The target was a phage tail assembly protein from Burkholderia.

Target sequence: MMKMKKILAHTTGKFMLLDGMSGDELDAFRPSVVRQTPFINTRVGLNQVEIVAELKPDATDAEYVRFLKEADGDFDVANESFLARYGIDAEPTEAGEDAEAAPATSRRRRS

Starting binder sequence: GIYKFDLNGEIKTVEADSADEAREKIESIYDENGVPYEFIPDEQFAPNELAFVVYSAYYDEPYILITSSYPQ

Co-folded model of the target and the binder:
């Protein structure tokens, strides 16, 4: 399978997009985690989909739903929290009680 | 190919050899379940894509379903 970016995206209206290439489903009523396929890109070009952010490969839609529940359904709060953890530019977990092992993948730091 | 569609919050599939065949099957299922819909003829999309306006009372408002086939 060709490698495709994971994105957090939502539709600009009430569009439910069921992608035949990836099998991903972009919900009509909330942001979703999907792979950025040609099908999705076509809809971005038609202004039917808005990409919120690119995500790390381990991001999942199920995790987004959990963040949304923690945010009491507030998309702005959920998106901010989710991107802090799973956004492509998110830093490894900061030092603290949730301290991640030392950044084993320092090559994600290109500068 | 296989086309996904939404029936009152549940993702279902039909198997069809063409978008026209998939359209007929999806419409039949909506008719059987009492879900109002309107087919959107859209020459702007690929031949393996279908679109409907769906007026299911399961949601608070109508939405546009766009689906494409995927290989088994």
């Amino acid at each position: 399978m060709m490698k495709m970016k994971k994105i957090l995206a939502h539709t600009t209206g009430k569009f439910m997009l069921l992608d035949g290439m990836s099998g991903d489903e972009l919900d009509a009523f909330r942001p979703s985690v999907v792979r950025q396929t040609p099908f999705i890109n076509t809809r971005v070009g038609l202004n039917q989909v808005e990409i919120v952010a690119e995500l790390k490969p381990d991001a999942t839609d199920a995790e987004y739903v959990r963040f949304l529940k923690e945010a009491d359904g507030d998309f702005d709060v959920a998106n901010e929290s989710f991107l802090a953890r799973y956004g492509i530019d998110a830093e490894p977990t900061e030092a603290g009680e949730d301290a991640e092992a030392a950044p084993a993948t320092s090559r994600r730091r290109r500068s | 190919g296989i086309y996904k569609f939404d029936l009152n919050g549940e993702i279902k599939t039909v198997e069809a050899d063409s978008a026209d065949e998939a359209r007929e099957k999806i419409e039949s299922i909506y008719d059987e379940n009492g879900v109002p819909y309107e087919f959107i003829p859209d020459e702007q999309f690929a031949p393996n894509e279908l679109a409907f306006v769906v007026y299911s009372a399961y949601y608070d408002e109508p939405y546009i379903l766009i689906t494409s086939s995927y290989p088994q």

Every structure and outcome described here was computed, not measured.

## Candidate 1: Asp6 and Glu49

The first candidate swapped the binder's Asp6 to Leu and Glu49 to Asp. Asp6 had rested against target Met16, while Glu49 had touched target Phe39 and formed a salt bridge with target Arg43.

Predicted binding strength shrank sharply, so the starting design remained the parent, the best design so far and the base for the next swaps. No reliable bound structure emerged. The shorter Asp may have struggled to reach Arg43, though either swap could have been responsible.

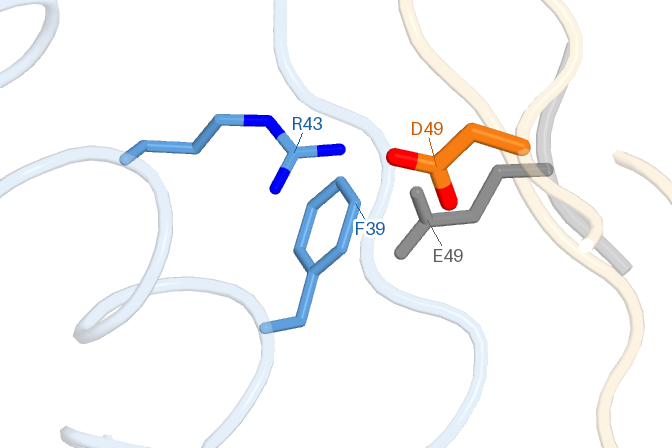
Glu49 to Asp, overlaid on the parent's pose, with the old side chain gray, the new one orange, and target Phe39 and Arg43 blue. Only one of the repeated predictions is pictured each time, with dashes for its possible hydrogen bonds; the text goes by what most predictions agree on, which may be fewer bonds.

## Candidate 2: Phe45 and Tyr59

Two binder loop residues changed, Phe45 to Val and Tyr59 to Phe. Phe45 had only grazed target Arg43, and Tyr59 had leaned on target Phe29.

The swaps yielded a binder predicted to grip far less firmly than the parent. Its placement on the target was uncertain, leaving no contacts to show whether the lost ring or the lost hydroxyl mattered more.

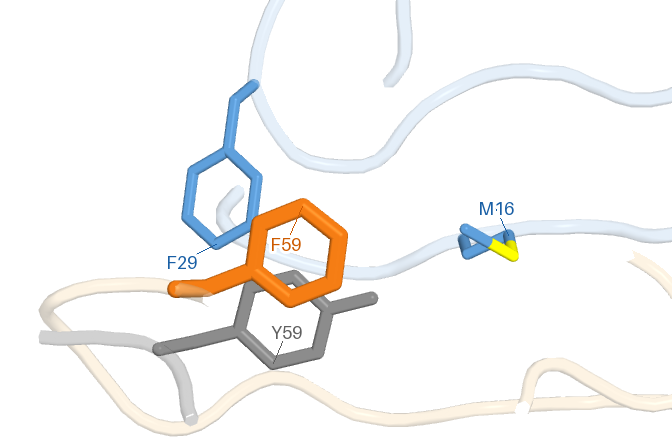
Tyr59 to Phe, beside target Met16 and Phe29.

## Candidate 3: Ile11 and Tyr59

This candidate paired Ile11 to Val with Tyr59 to Phe. In the parent, Ile11 lay against target Leu18 and Glu25, and Tyr59 against target Phe29.

Carrying both, the binder formed a weaker predicted interaction than the parent. Phe59 still met Phe29, but Val11 touched only Glu25. Losing the hydrophobic contact with Leu18 was a plausible cause, although the missing tyrosine hydroxyl may also have counted.

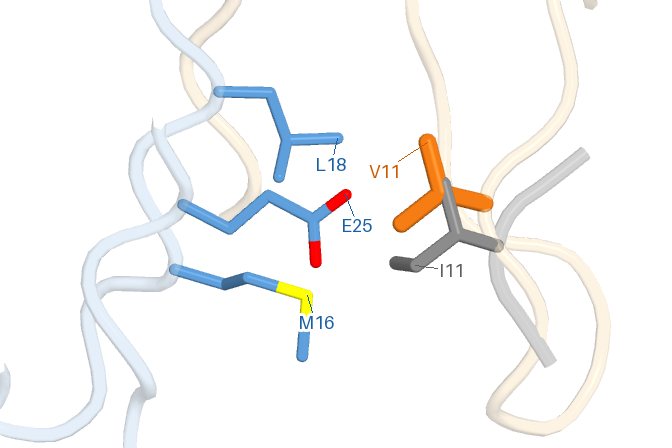
Ile11 to Val, with target Met16, Leu18 and Glu25.

## Candidate 4: Ile66

The lone swap was Ile66 to Val, in the binder's fifth strand. Ile66 had made backbone hydrogen bonds with target Met16 and Leu18, pairing strand with strand, and had nestled against target Leu17, Phe39 and Arg43.

For this variant, computed binding strength fell. Val66 kept the backbone bonds and the contacts with Leu17 and Phe39, but no longer reached Arg43. Valine suits a strand well, so the likely problem was that, one carbon smaller, it filled the site less completely.

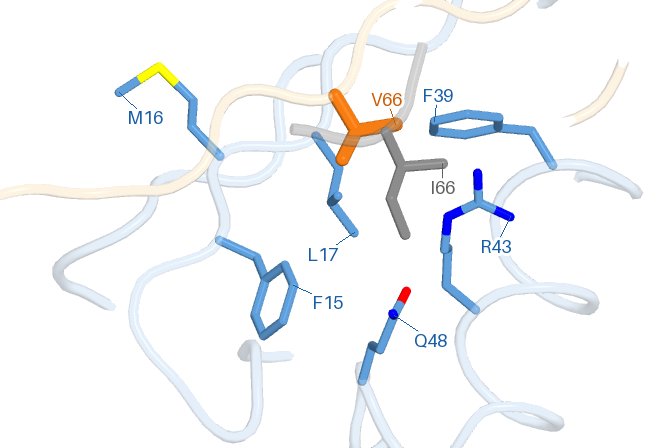
Ile66 to Val, among target Phe15, Met16, Leu17, Phe39, Arg43 and Gln48.

## Candidate 5: Lys4 and Ile64

Next came Lys4 to Arg and Ile64 to Thr. Lys4 had touched target Leu18, hydrogen-bonded to the backbone of target Gly23 and formed a salt bridge with target Glu25. Ile64 had sat against target Phe15, its backbone paired with target Lys14 and Met16.

The resulting binder was expected to hold the target much less firmly than the parent, and no dependable complex was found. Polar Thr may have been a poor neighbor for Phe15, or Arg may have fitted badly despite keeping the charge.

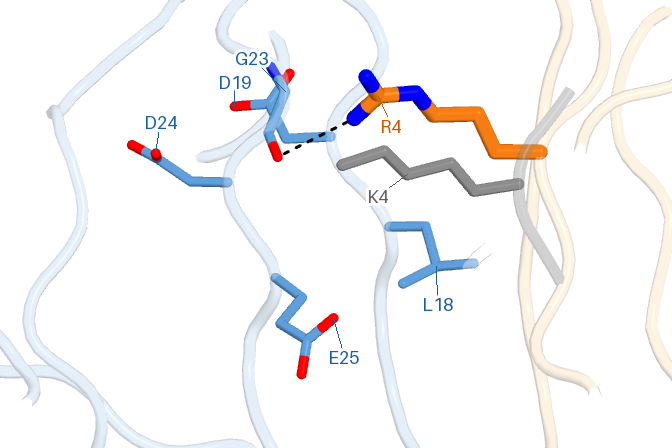
Lys4 to Arg, near target Leu18, Gly23 and Glu25.

## Candidate 6: Leu65 and Ile66

Two binder neighbors were shortened, Leu65 to Val and Ile66 to Val. Leu65 had covered target Met16 and Leu18, while the Ile66 side chain faced target Leu17, Phe39 and Arg43.

With both valines, the modelled interaction was weaker than the parent's. Val65 kept its partners, whereas Val66 again lost Arg43. Since Ile66 to Val had been a setback alone, it could account for this result without any harm from Val65.

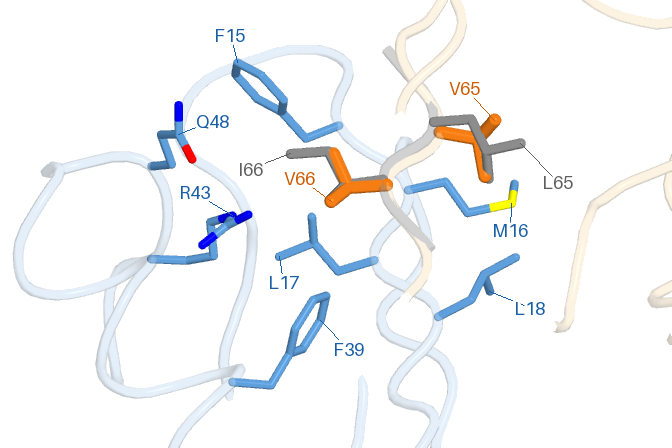
Leu65 to Val and Ile66 to Val, with target residues including Met16, Leu17, Leu18, Phe39 and Arg43.

## Candidate 7: Tyr59

Tyr59 to Lys replaced the binder loop's aromatic contact with target Phe29 by a flexible, charged side chain.

Predicted binding strength declined. Lys59 still touched Phe29, so the contacts alone did not explain why. A slender chain may simply offer a phenyl ring less surface than another ring does.

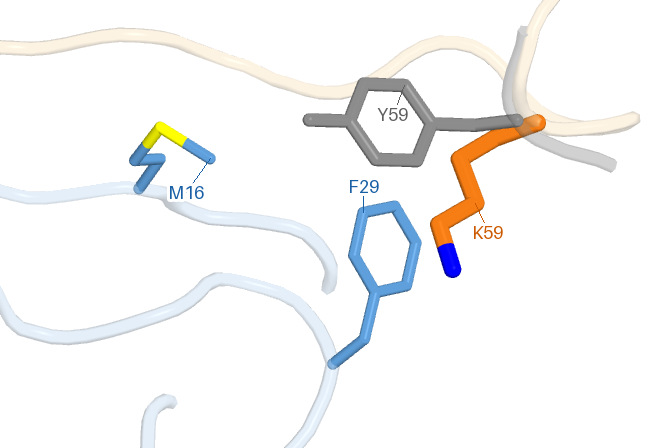
Tyr59 to Lys, beside target Met16 and Phe29.

## Candidate 8: Ile66 and Ser68

Ile66 to Tyr and Ser68 to Phe put two rings on the binder's fifth strand. Ile66 had fitted against target Leu17, Phe39 and Arg43. Ser68 had also touched Phe39, while hydrogen-bonding to the target backbone at Leu18 and Gly20.

These swaps gave a far looser predicted grip than the parent's, with no trustworthy bound arrangement. Two bulky rings near Phe39 might have crowded the site and kept the strands from pairing.

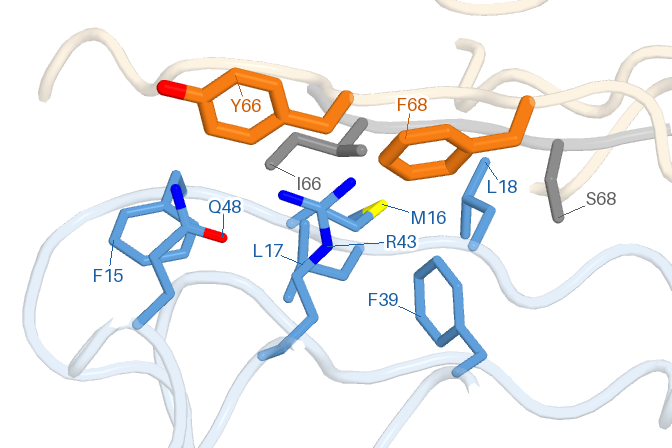
Ile66 to Tyr and Ser68 to Phe, with target residues including Leu17, Leu18, Phe39 and Arg43.

## Candidate 9: Glu61 and Thr67

This candidate combined Glu61 to Trp with Thr67 to Trp. Glu61 had lain against target Lys14 in a salt bridge, and Thr67 had just brushed target Leu18.

Carrying the tryptophans, the binder formed a much weaker computed interaction than the parent and could not be placed reliably. Removing the charge, adding bulk beside the paired strands, or both could have been to blame.

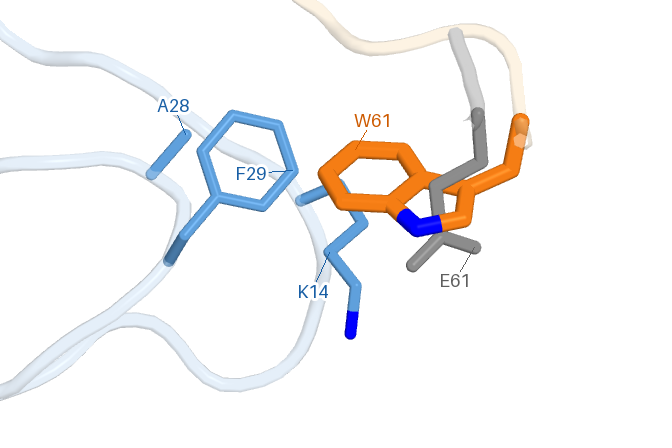
Glu61 to Trp, overlaid on the parent's pose, with target Lys14, Ala28 and Phe29.

## Candidate 10: Asp6 and Ile64

The swaps were Asp6 to Arg and Ile64 to Val. Asp6 had contacted target Met16, and the Ile64 side chain had met target Phe15.

For this variant, expected binding strength dropped steeply. Both positions kept their contacts, and Arg6 gained a salt bridge to target Glu25, but the binder's Lys4 lost its own bridge to that residue. Arg6 may have displaced a useful partner, although a cost from the smaller Val64 could not be excluded.

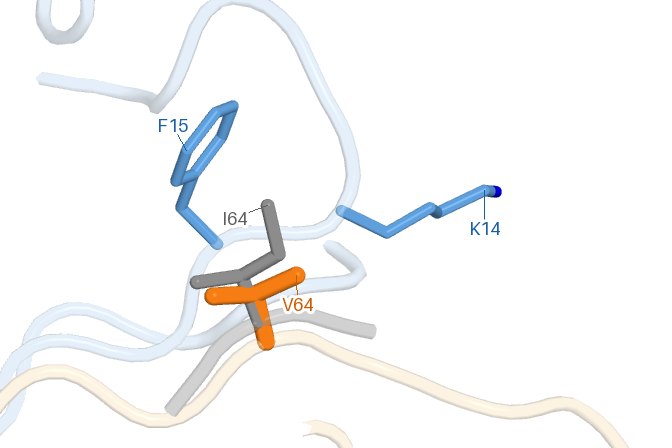
Ile64 to Val, next to target Lys14 and Phe15.

## Candidate 11: Lys4

Lys4 to His changed the binder residue that had reached from the first strand to target Leu18, Gly23 and Glu25.

The swap yielded a binder predicted to grip less firmly than the parent. His4 stayed against Leu18 but lost both the Gly23 hydrogen bond and the Glu25 salt bridge. Shorter and mostly uncharged, histidine probably could not stand in for lysine's positive tip.

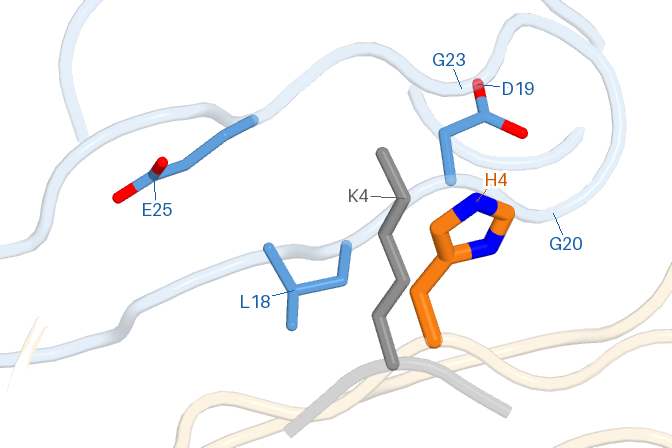
Lys4 to His, near target Leu18, Gly23 and Glu25.

## Candidate 12: Glu61

Here the only swap was Glu61 to His, at the binder loop position that had paired with target Lys14.

With His61, the predicted interaction was far weaker than the parent's, and the bound structure was unresolved. Both candidates that replaced this glutamate had now fared badly, suggesting that a negative charge opposite Lys14 helped anchor the loop.

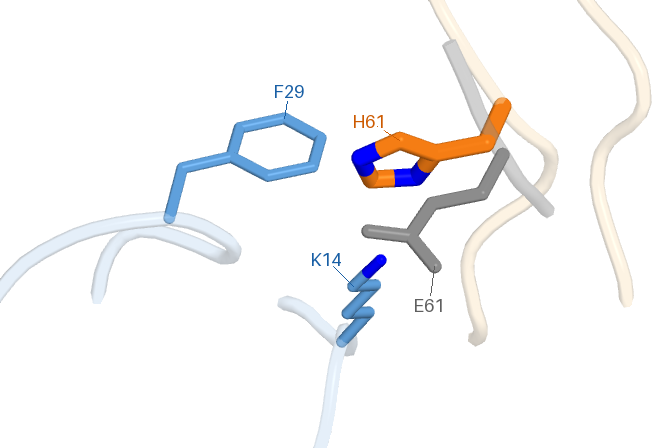
Glu61 to His, with target Lys14 and Phe29.

## Candidate 13: Ile11

Ile11 to Arg placed a long, positive side chain on the binder's second strand, where isoleucine had touched target Leu18 and Glu25.

Predicted binding strength grew, and this candidate became the parent. Arg11 kept both contacts, reached target Met16 and formed a salt bridge with Glu25. Arginine likely suited this mixed patch because its hydrocarbon stem could lie on nonpolar residues while its tip met the acid. The binder's Lys4 lost its hydrogen bond to target Gly23 but, unlike in candidate 10, kept its salt bridge.

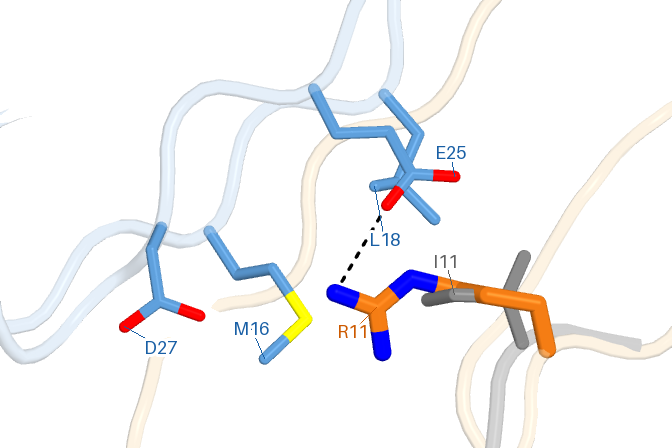
Ile11 to Arg, with target Met16, Leu18, Glu25 and Asp27.

## Candidate 14: Lys4

With Arg11 in place, the next swap was Lys4 to Gln. Lys4 had been touching target Leu18 and sharing target Glu25 with Arg11.

This produced a binder modelled to hold on much less firmly than its parent. Gln4 kept Leu18 but lost the salt bridge, and the binder's Ile66 traded contact with target Arg43 for target Phe15. Apparently Arg11 had not made the charge at position 4 dispensable.

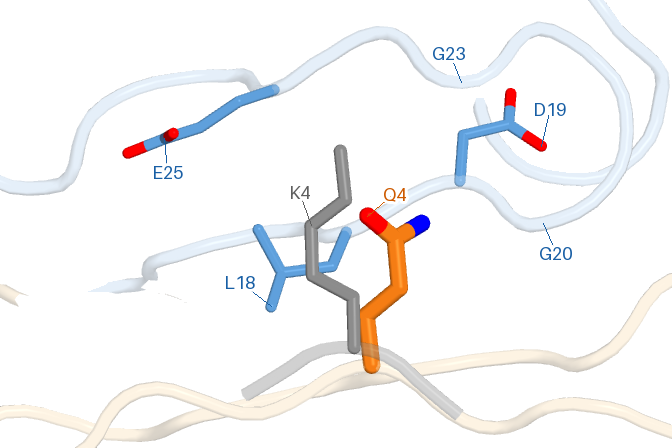
Lys4 to Gln, near target Leu18, Gly23 and Glu25.

## Candidate 15: Glu49 and Leu65

Glu49 to Lys arrived together with Leu65 to Lys. Glu49 had engaged target Phe39 and Arg43, and Leu65 had lain over target Met16 and Leu18.

Carrying both lysines, the binder formed a far weaker predicted interaction than the parent, with no credible placement. Lys49 would be expected to repel Arg43, and Lys65 would bring charge to a hydrophobic patch. Either might have been enough.

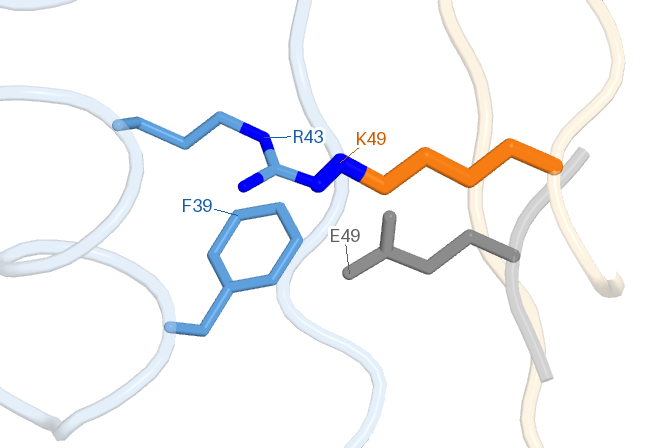
Glu49 to Lys, beside target Phe39 and Arg43.

## Candidate 16: Phe45 and Tyr63

This candidate swapped Phe45 to Glu and Tyr63 to Phe. Phe45 had made only glancing contact with target Arg43, while Tyr63 had sat among target Lys14, Met16, Ala28 and Phe29.

Computed binding strength rose, and both swaps joined Arg11 in the new parent. Phe63 kept the same neighbors, and Glu45 settled against Thr42 and Leu46 on the target's helix. The binder's unchanged Glu43 gained a salt bridge and a backbone hydrogen bond with target Arg43, plus a hydrogen bond to target Gln48. A better-seated loop was a plausible explanation, but neither swap was tested alone.

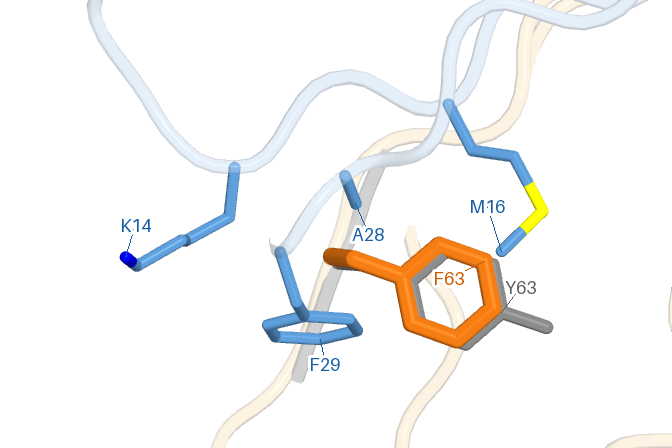
Tyr63 to Phe, among target Lys14, Met16, Ala28 and Phe29.

## Candidate 17: Arg11 and Glu43

Arg11 to Ile was combined with Glu43 to Asp. The binder's Arg11 had spanned target Met16, Leu18 and Glu25, and its Glu43 had bonded to target Arg43 and Gln48.

The pair yielded a much looser predicted grip than the parent's. Ile11 touched only Glu25, with no salt bridge, and Asp43 made no lasting contact. Elsewhere in the binder, Glu45 left target Thr42 and Leu46, and Glu49 left target Phe39, although Glu61 picked up target Phe29. The shorter acid may have released the loop from the helix, but its effect could not be separated from losing Arg11.

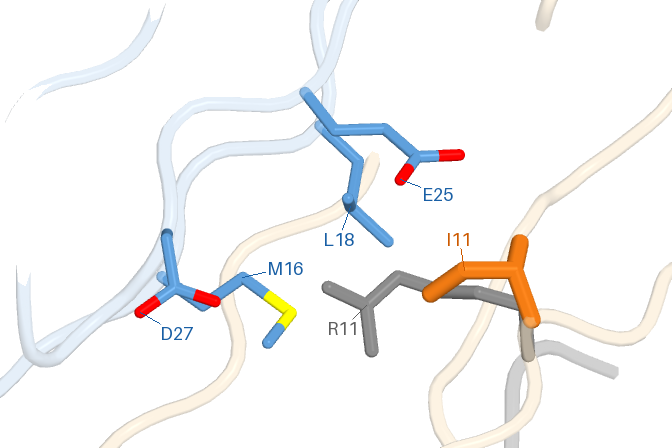
Arg11 to Ile, with target Met16, Leu18, Glu25 and Asp27.

## Candidate 18: Tyr59 and Ile66

The swaps were Tyr59 to Ile and Ile66 to Leu. In the parent, Tyr59 met target Phe29, and the Ile66 side chain touched target Phe15, Leu17, Phe39 and Arg43.

With these swaps, the expected interaction was far weaker than the parent's, and no convincing complex emerged. Leucine branches differently from isoleucine and may have fitted poorly, while position 59 again lost its ring.

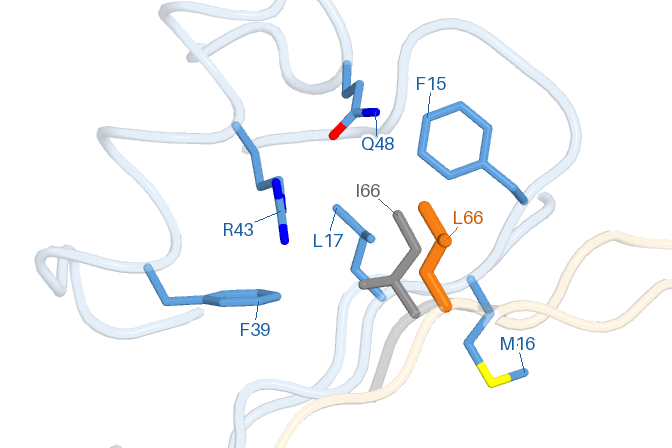
Ile66 to Leu, with target residues including Phe15, Leu17, Phe39 and Arg43.

## What the predictions favored

The best design was candidate 16, carrying Ile11 to Arg, Phe45 to Glu and Tyr63 to Phe. Its interface was modelled with confidence, and its predicted binding was far better than the starting design's.

Final binder sequence: GIYKFDLNGERKTVEADSADEAREKIESIYDENGVPYEFIPDEQEAPNELAFVVYSAYYDEPFILITSSYPQ

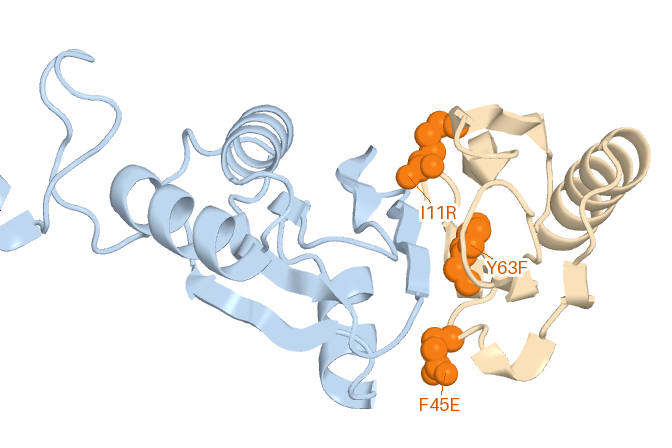
The final complex, with the target pale blue, the binder pale orange and the side chains that differ from the start as orange spheres.

At the center of the interface, binder Ile64, Ile66 and Ser68 paired their backbones with target Lys14, Met16 and Leu18. The predictions favored hydrophobic side chains at binder positions 64 to 66, most clearly isoleucine at 66. Beside target Phe29, they favored rings, with Tyr at binder position 59 and Phe sufficient at 63.

Around that core, they favored long side chains of complementary charge. Binder Lys4 and Arg11 shared target Glu25, with Lys4 bonded to target Gly23 once more in the final model. Binder Glu61 met target Lys14, and binder Glu43 and Glu49 met target Arg43, while Glu45 of the binder rested on the same helix.

The changes to avoid, by these predictions, were removing the charge at binder position 4 or 61, trimming Ile66 and replacing Tyr59 with lysine. Shortening the glutamates facing the target's helix, or adding large rings or charge at binder positions 65 to 68, also looked unfavorable, though that evidence came only from paired swaps.